The target is an HNH endonuclease signature motif containing protein from Burkholderiaceae; the chain modelled may be a single domain of it. HNH endonucleases are enzymes that cut nucleic acids.

Target sequence: MSVEVRQEQPAFRKAVFEAYGRRCAVSGCDIPEVLEAAHLRGRNWRSGHNAATDGILLRRDLHTLYDRELLELSDGFARFSPRVAHHYAHLEGVSTR

Starting binder, a 63-residue minibinder: MEELIIFLIILFIRIIKLMKRYKELKASGSSEEEIREAGRRIIYQMRRLAETREELRRALESQ

Predicted starting complex, target first:
């Protein structure tokens, strides 16, 4: 079953980019080619998927970790799974607010 | 198991660095908001340390 999510991605991306000052919320990376607008988890977000409040701007590797539940952001701090934290030690506990 | 031990070391190092940062902010006359945010991060990391120590304790007991 194909969904229309791809048609919403440019507007969502733009909104999230502007909300985060075009920088990764965790790493501070400002290279747009490697930044992605990630949808936040843990709630029913079906309506309003286009809003900046539904997303967070992440460097591509951090977005992958977030989607795989190896990076948690719900407390306003970057919380890495111990399994990967060695590789991301410099980012552990950084504020995402 | 080894990952939990390594993570504990990482958290200790982070907390030491955060405490140094906190002292620097206070000494430099930084804004109350910056100092408060630095303090919140220390508290968060201390909570994370306690959680990780407990996780390791449980893992050792289940072995």
């Amino acid at each position: 079953m194909s969904v229309e999510v791809r048609q919403e991605q440019p507007a969502f991306r733009k909104a999230v980019f502007e909300a985060y000052g075009r920088r990764c919320a965790v790493s501070g990376c400002d290279i747009p080619e490697v930044l992605e607008a990630a949808h936040l988890r843990g709630r029913n977000w079906r309506s309003g998927h286009n809003a900046a409040t539904d997303g967070i701007l992440l460097r591509r590797d951090l977005h992958t970790l977030y989607d795989r539940e190896l990076l948690e952001l719900s407390d306003g701090f970057a919380r890495f799974s111990p399994r990967v934290a060695h590789h991301y030690a410099h980012l552990e506990g950084v504020s995402t607010r | 198991m080894e990952e939990l031990i390594i993570f504990l070391i990482i958290l200790f190092i982070r907390i030491i660095k955060l405490m140094k940062r906190y002292k620097e902010l206070k000494a430099s006359g930084s804004s109350e908001e910056e100092i408060r945010e630095a303090g919140r991060r220390i508290i968060y990391q201390m909570r994370r340390l306690a959680e990780t120590r407990e996780e390791l304790r449980r893992a050792l007991e289940s072995q």

The structures and outcomes described here were computed, not measured; they are likely, but remain unverified predictions from a structural model.

The binder met the target through two helices. Its site was built around a target helix, from which A85, H86, A89, H90 and L91 were presented, and the loops on either side, which supplied D75, F77, A78, R79, F80, S81, P82 and R83 before the helix and E92, G93, V94 and S95 after it. The surface was therefore mixed: small and greasy patches at P82, A85 and A89, an aromatic ring at F77, a positive charge at R79 and a negative one at E92.

In the starting model, helix 1 of the binder supplied mostly nonpolar contacts. F7 lay against P82, A85 and E92, while I10 covered A85, H86 and A89. Helix 2 was more polar. Its R41 and R48 reached the loops around E92, its Y44 lay against D75 and F77, and its E51 formed a salt bridge with R79. Each candidate below carried one replacement and was compared with the running best, which at first was the starting design.

## Candidate 1: Y44N

This replacement put asparagine in place of the tyrosine at position 44, in helix 2 of the binder. Predicted binding was reduced, and the starting design remained the running best. Y44 had rested against D75 and F77 of the target. With N44 the model no longer gave a confident placement of the binder, so no new contacts could be read. A likely reason is that asparagine is small and polar and has no aromatic ring to set against F77.

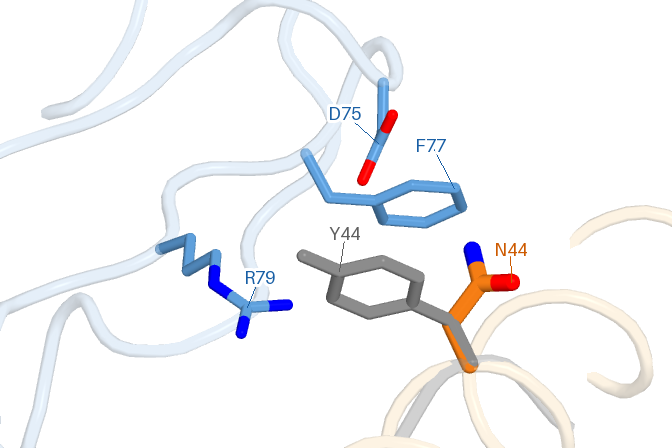
Y44N, with the new side chain (orange) laid onto the earlier design's pose beside the old one (gray), and target residues D75, F77 and R79 in blue. Each close-up shows one of several predicted models, with close polar atoms joined by dashes; only those that persist from model to model count as bonds in the text.

## Candidate 2: R40H

Here the arginine at position 40, also in helix 2, became histidine. The model judged the candidate less likely to bind than the running best, which was kept. R40 had sat close to R97 of the target, an encounter of two positive charges that might have been expected to cost something. Histidine carries less positive charge, yet the confident pose was lost. The recorded contacts do not explain why.

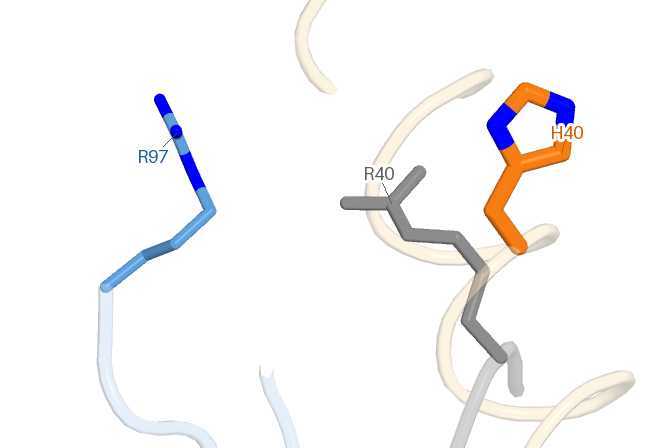
R40H, with target residue R97 drawn.

## Candidate 3: Y44I

Position 44 was changed again, this time from tyrosine to isoleucine. The replacement was predicted to diminish binding, and the starting design stayed in place. Unlike asparagine, isoleucine is greasy, but it is smaller than tyrosine and not aromatic. The contacts of Y44 with D75 and F77 were not replaced by any that could be read with confidence. Greasiness alone was apparently not enough here, perhaps because the ring itself was useful beside F77.

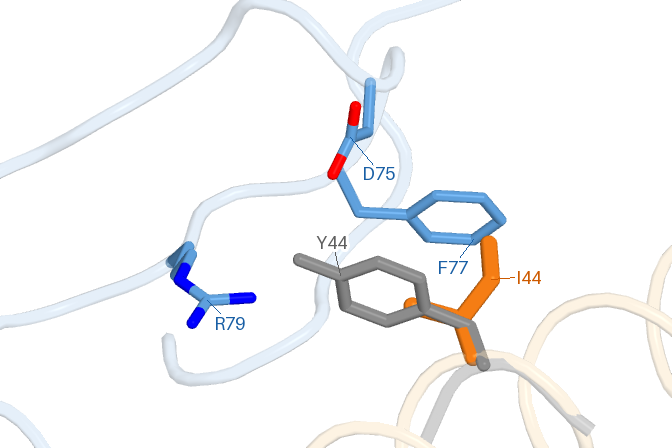
Y44I laid onto the earlier design's pose, with target residues D75, F77 and R79 drawn.

## Candidate 4: E51M

The glutamate at position 51, further along helix 2, was replaced by methionine. Predicted binding fell, and the running best did not change. E51 had formed a salt bridge with R79 of the target. Methionine is of similar length but uncharged, so it could not keep that bridge, and the model offered no confident pose in its place. The loss of a negative charge facing R79 probably accounts for at least part of the result.

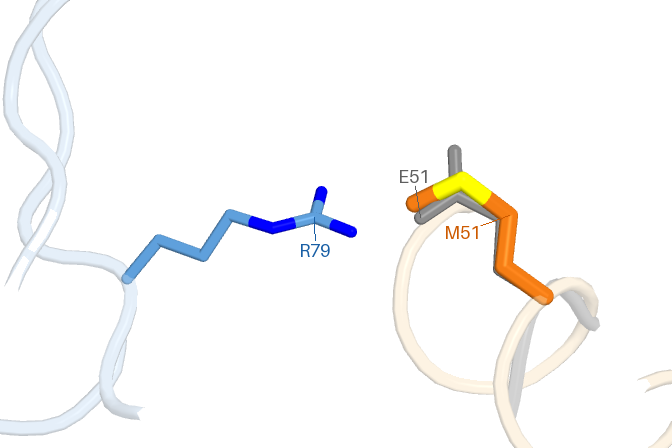
E51M laid onto the earlier design's pose, with target residue R79 drawn.

## Candidate 5: R41A

In this candidate the arginine at position 41 of helix 2 was cut back to alanine. The model considered it less likely to bind, and the starting design was retained. R41 had done two jobs: it lay along F77, G93 and V94, and its side chain hydrogen-bonded to the backbone of E92 and G93. Alanine is too short and nonpolar to do either, which would fit the loss of a confident pose.

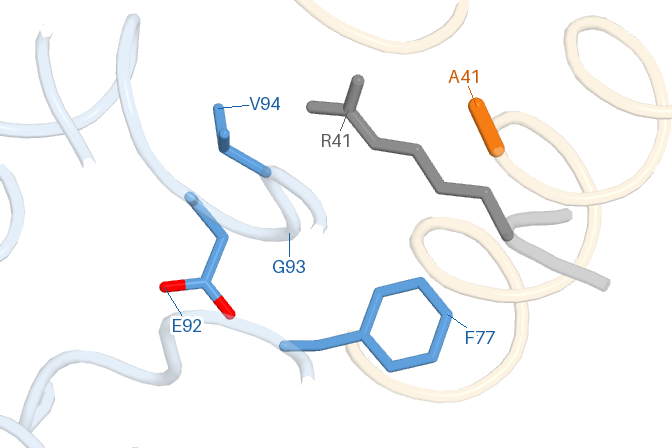
R41A, with target residues F77, E92, G93 and V94 drawn.

## Candidate 6: Q45H

The glutamine at position 45, next to Y44 in helix 2, became histidine. This replacement was predicted to boost binding by a large margin, and the candidate became the running best. Q45 had made only marginal contact with E92 and G93, whereas H45 settled against E92. The neighbouring Y44 also gained: it now touched E92, hydrogen-bonded to it, and hydrogen-bonded to the backbone of A78. Some contacts in helix 1 were given up, namely E3 with P82, F7 with E92 and I10 with A89. The gain may reflect the better use of E92 by both H45 and Y44, although the model does not separate their shares.

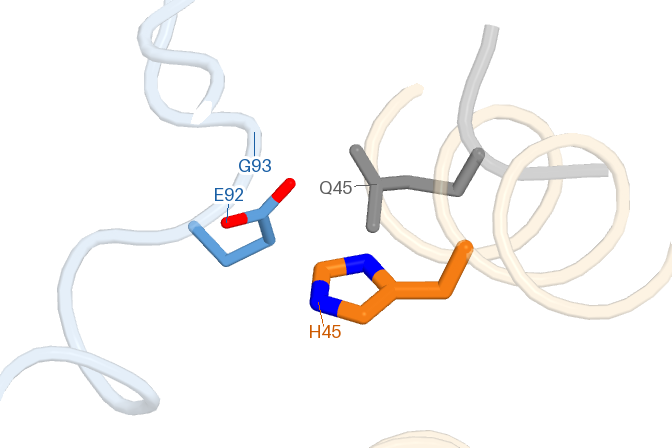
Q45H, with target residues E92 and G93 drawn.

## Candidate 7: R53E

Built on the design carrying H45, this candidate exchanged the arginine at position 53 of helix 2 for glutamate, a full reversal of charge. Predicted binding was essentially unchanged, and the replacement was not carried forward. Neither R53 nor E53 kept a steady contact with the target. That is the simplest explanation for so drastic a change having so little effect.

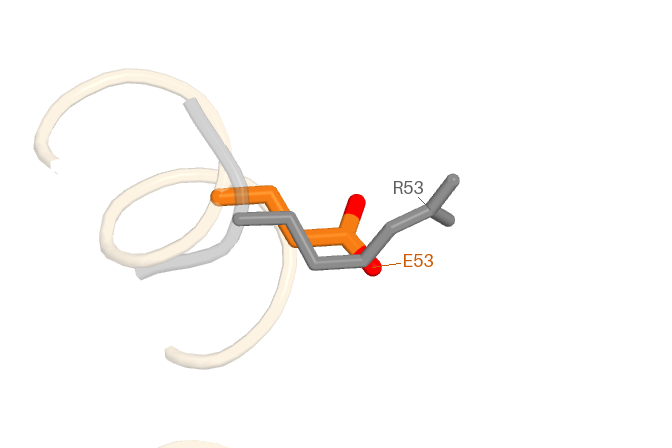
R53E, where no target residue is close enough to be drawn.

## Candidate 8: F7V

The phenylalanine at position 7, in helix 1, was replaced by valine. Predicted binding was greatly reduced, and the running best stood. In that design F7 lay against P82 and A85 of the target, a nonpolar patch. Valine is also nonpolar but much smaller, and the confident pose disappeared with it. The likely fault was lost bulk, not lost greasiness.

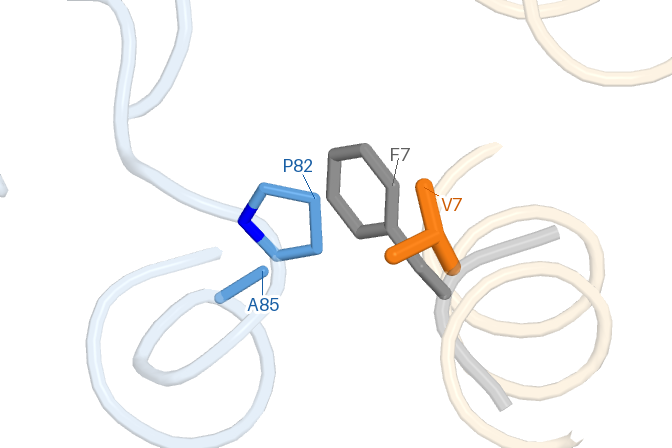
F7V, with target residues P82 and A85 drawn.

## Candidate 9: R58E

Near the end of helix 2, the arginine at position 58 was turned into glutamate. The model saw little difference in binding, and the running best was kept. As at position 53, neither the old side chain nor the new one held a steady contact with the target, so the reversed charge probably had nothing nearby to act on.

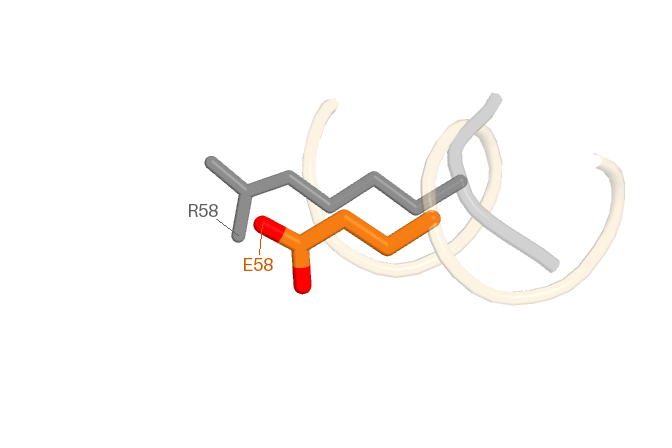
R58E, where no target residue is close enough to be drawn.

## Candidate 10: R48Q

This replacement gave position 48 of helix 2 a glutamine instead of an arginine. The candidate was predicted to bind far less well and was set aside. R48 had been one of the busiest residues of the binder. It formed a salt bridge with E92, hydrogen-bonded to the backbone of F80 and lay against R79, despite the like charge there. Glutamine is polar but neutral and shorter, so it could not supply the salt bridge. No confident pose remained to show what else was lost.

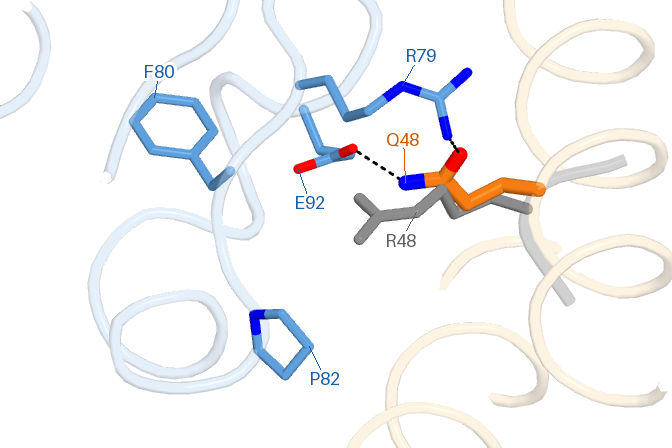
R48Q, with target residues R79, F80, P82 and E92 drawn.

## Candidate 11: R14Q

In helix 1, the arginine at position 14 became glutamine. Predicted binding was improved, and the running best now carried both H45 and Q14. R14 had touched A89 and hydrogen-bonded to its backbone; Q14 kept the contact with A89 but not the hydrogen bond. On contacts alone this looks like a loss, so they do not explain the gain.

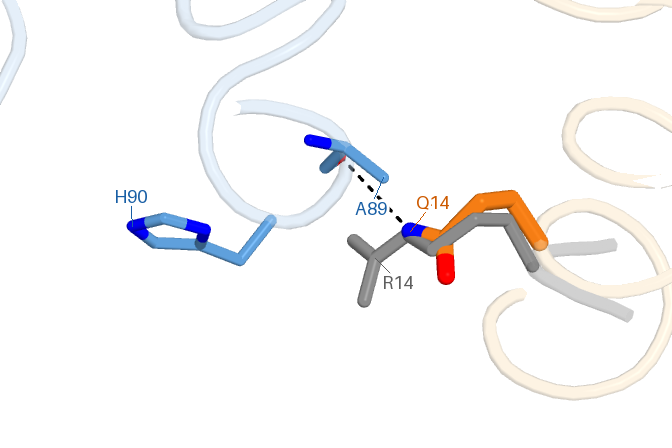
R14Q, with target residues A89 and H90 drawn.

## Candidate 12: Y44F

Phenylalanine took the place of tyrosine at position 44, removing only the hydroxyl group. Predicted binding was reduced, and Y44 was kept. F44 still lay against F77, E92 and G93 and even added R79, but the hydrogen bonds of Y44 to E92 and to the backbone of A78 were gone. Since the ring was preserved, the missing hydroxyl is the probable cause.

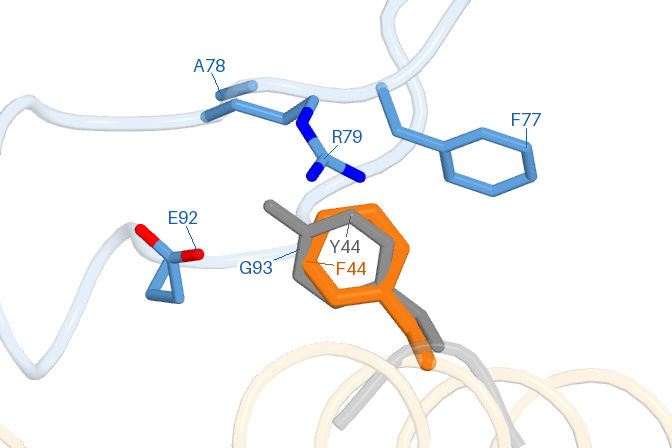
Y44F, with target residues F77, A78, R79, E92 and G93 drawn.

## Candidate 13: I10Y

The isoleucine at position 10, in the middle of helix 1, was replaced by tyrosine. The model expected much weaker binding, and the running best was unchanged. I10 had rested against H86; Y10 lay against A85 and A89 instead, while L4 lost its contact with P82. Tyrosine is considerably larger, and its bulk may have disturbed the fit of helix 1.

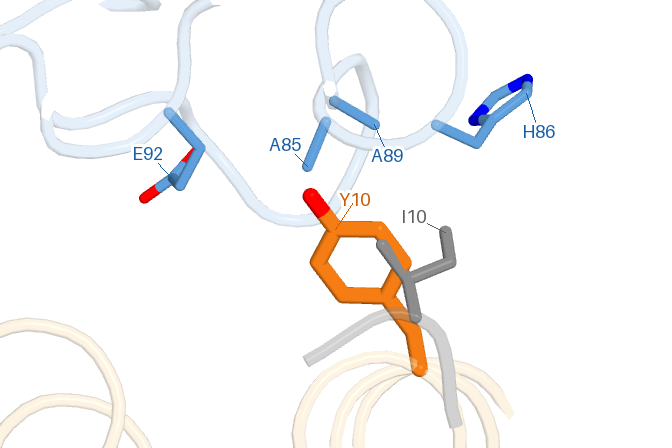
I10Y, with target residues A85, H86, A89 and E92 drawn.

## Candidate 14: F7L

Position 7 was tried again, with leucine for phenylalanine. Predicted binding was about the same, and F7 was retained. L7 kept the contact with P82 but lost the one with A85. Leucine is larger than valine, and its extra bulk may be what let it stand in for phenylalanine.

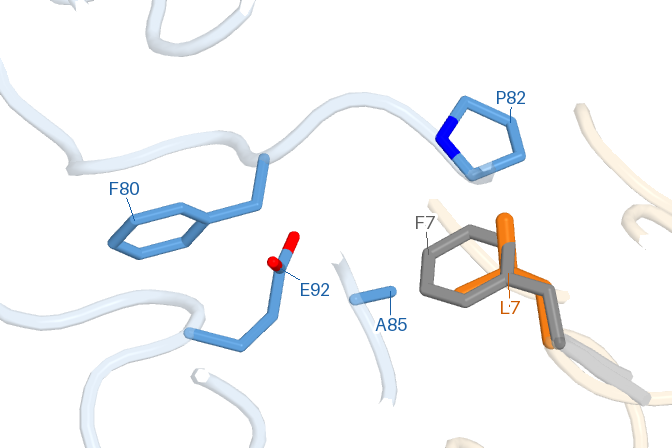
F7L, with target residues F80, P82, A85 and E92 drawn.

## Candidate 15: R48E

At position 48 the arginine was now replaced by glutamate, reversing its charge. Predicted binding was greatly reduced, as it had been with glutamine. R48 had bridged to E92 and hydrogen-bonded to the backbone of F80. A glutamate would set negative charge against negative at E92, and any attraction to R79 evidently did not make up for this. Again the model gave no confident pose.

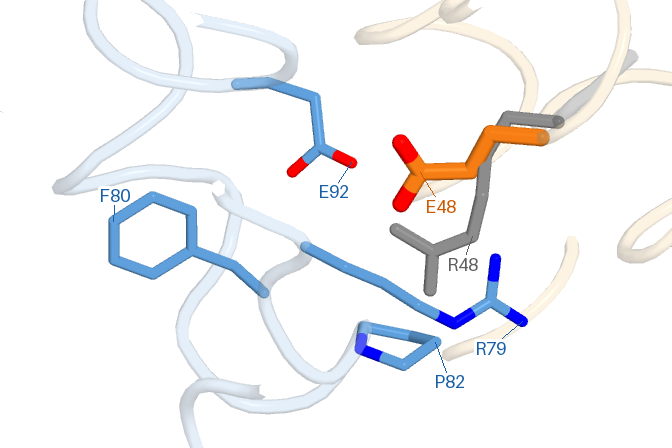
R48E laid onto the earlier design's pose, with target residues R79, F80, P82 and E92 drawn.

## Candidate 16: Q14N

The glutamine at position 14 of helix 1 was shortened to asparagine. The model rated this candidate more likely to bind, and it became the running best. Q14 had only touched A89, whereas N14 hydrogen-bonded to the backbone of A89, and I10 regained contact with that residue. Y44 lost its hydrogen bond to the backbone of A78. The new contacts at A89 plausibly outweighed that loss.

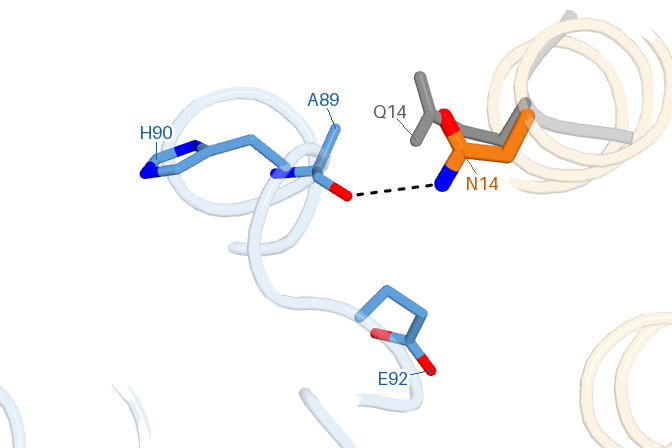
Q14N, with target residues A89, H90 and E92 drawn.

## The final design

The last candidate was also the best overall. It differed from the starting design at two positions, R14N (reached through glutamine) and Q45H, and its predicted binding was far better than that of the start.

Final binder: MEELIIFLIILFINIIKLMKRYKELKASGSSEEEIREAGRRIIYHMRRLAETREELRRALESQ

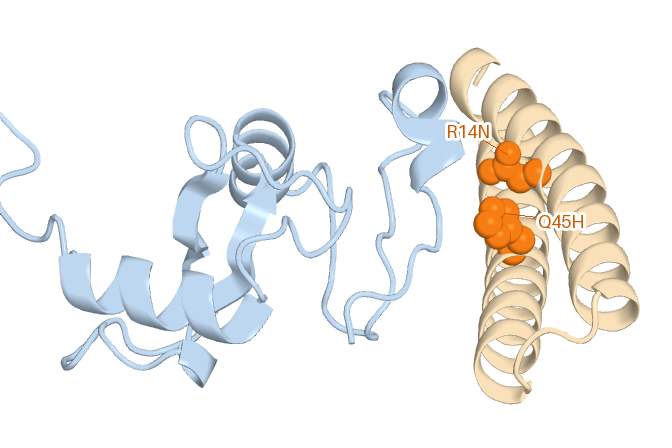
The whole final complex, with the target in pale blue, the binder in pale orange, and the side chains that differ from the start as orange spheres.

## What this target wants from a binder

The predictions favor a nonpolar helix 1 set against P82, A85, H86 and A89. Position 7 needs a bulky nonpolar side chain: phenylalanine and leucine served about equally, while valine was much too small. Position 10 suits isoleucine, and the one larger residue tried there, tyrosine, was strongly disfavored. At position 14 a short polar side chain appears best, with asparagine ahead of glutamine and glutamine ahead of arginine, though only the last step has a clear basis in the contacts.

Helix 2 needs more specific chemistry. Position 44 calls for tyrosine, ring and hydroxyl together, since asparagine, isoleucine and phenylalanine were all predicted to be worse. Histidine at position 45, beside E92, brought a large predicted gain. Position 48 needs the positive charge of arginine for E92, and neither a neutral nor a negative replacement was tolerated. A negative charge at position 51 suits R79, and a long, polar arginine at position 41 suits the loop at E92 and G93; each of these rests on a single replacement. Arginine was also preferred to histidine at position 40, for reasons that remain unclear.

What to avoid, by the same predictions, is trimming the large side chains at positions 7 and 41, crowding position 10, or removing the charges that face E92 and R79. Positions 53 and 58 touched nothing steadily, and reversing their charge made little difference, so they offer freedom to change but little prospect of gain from the replacements tried.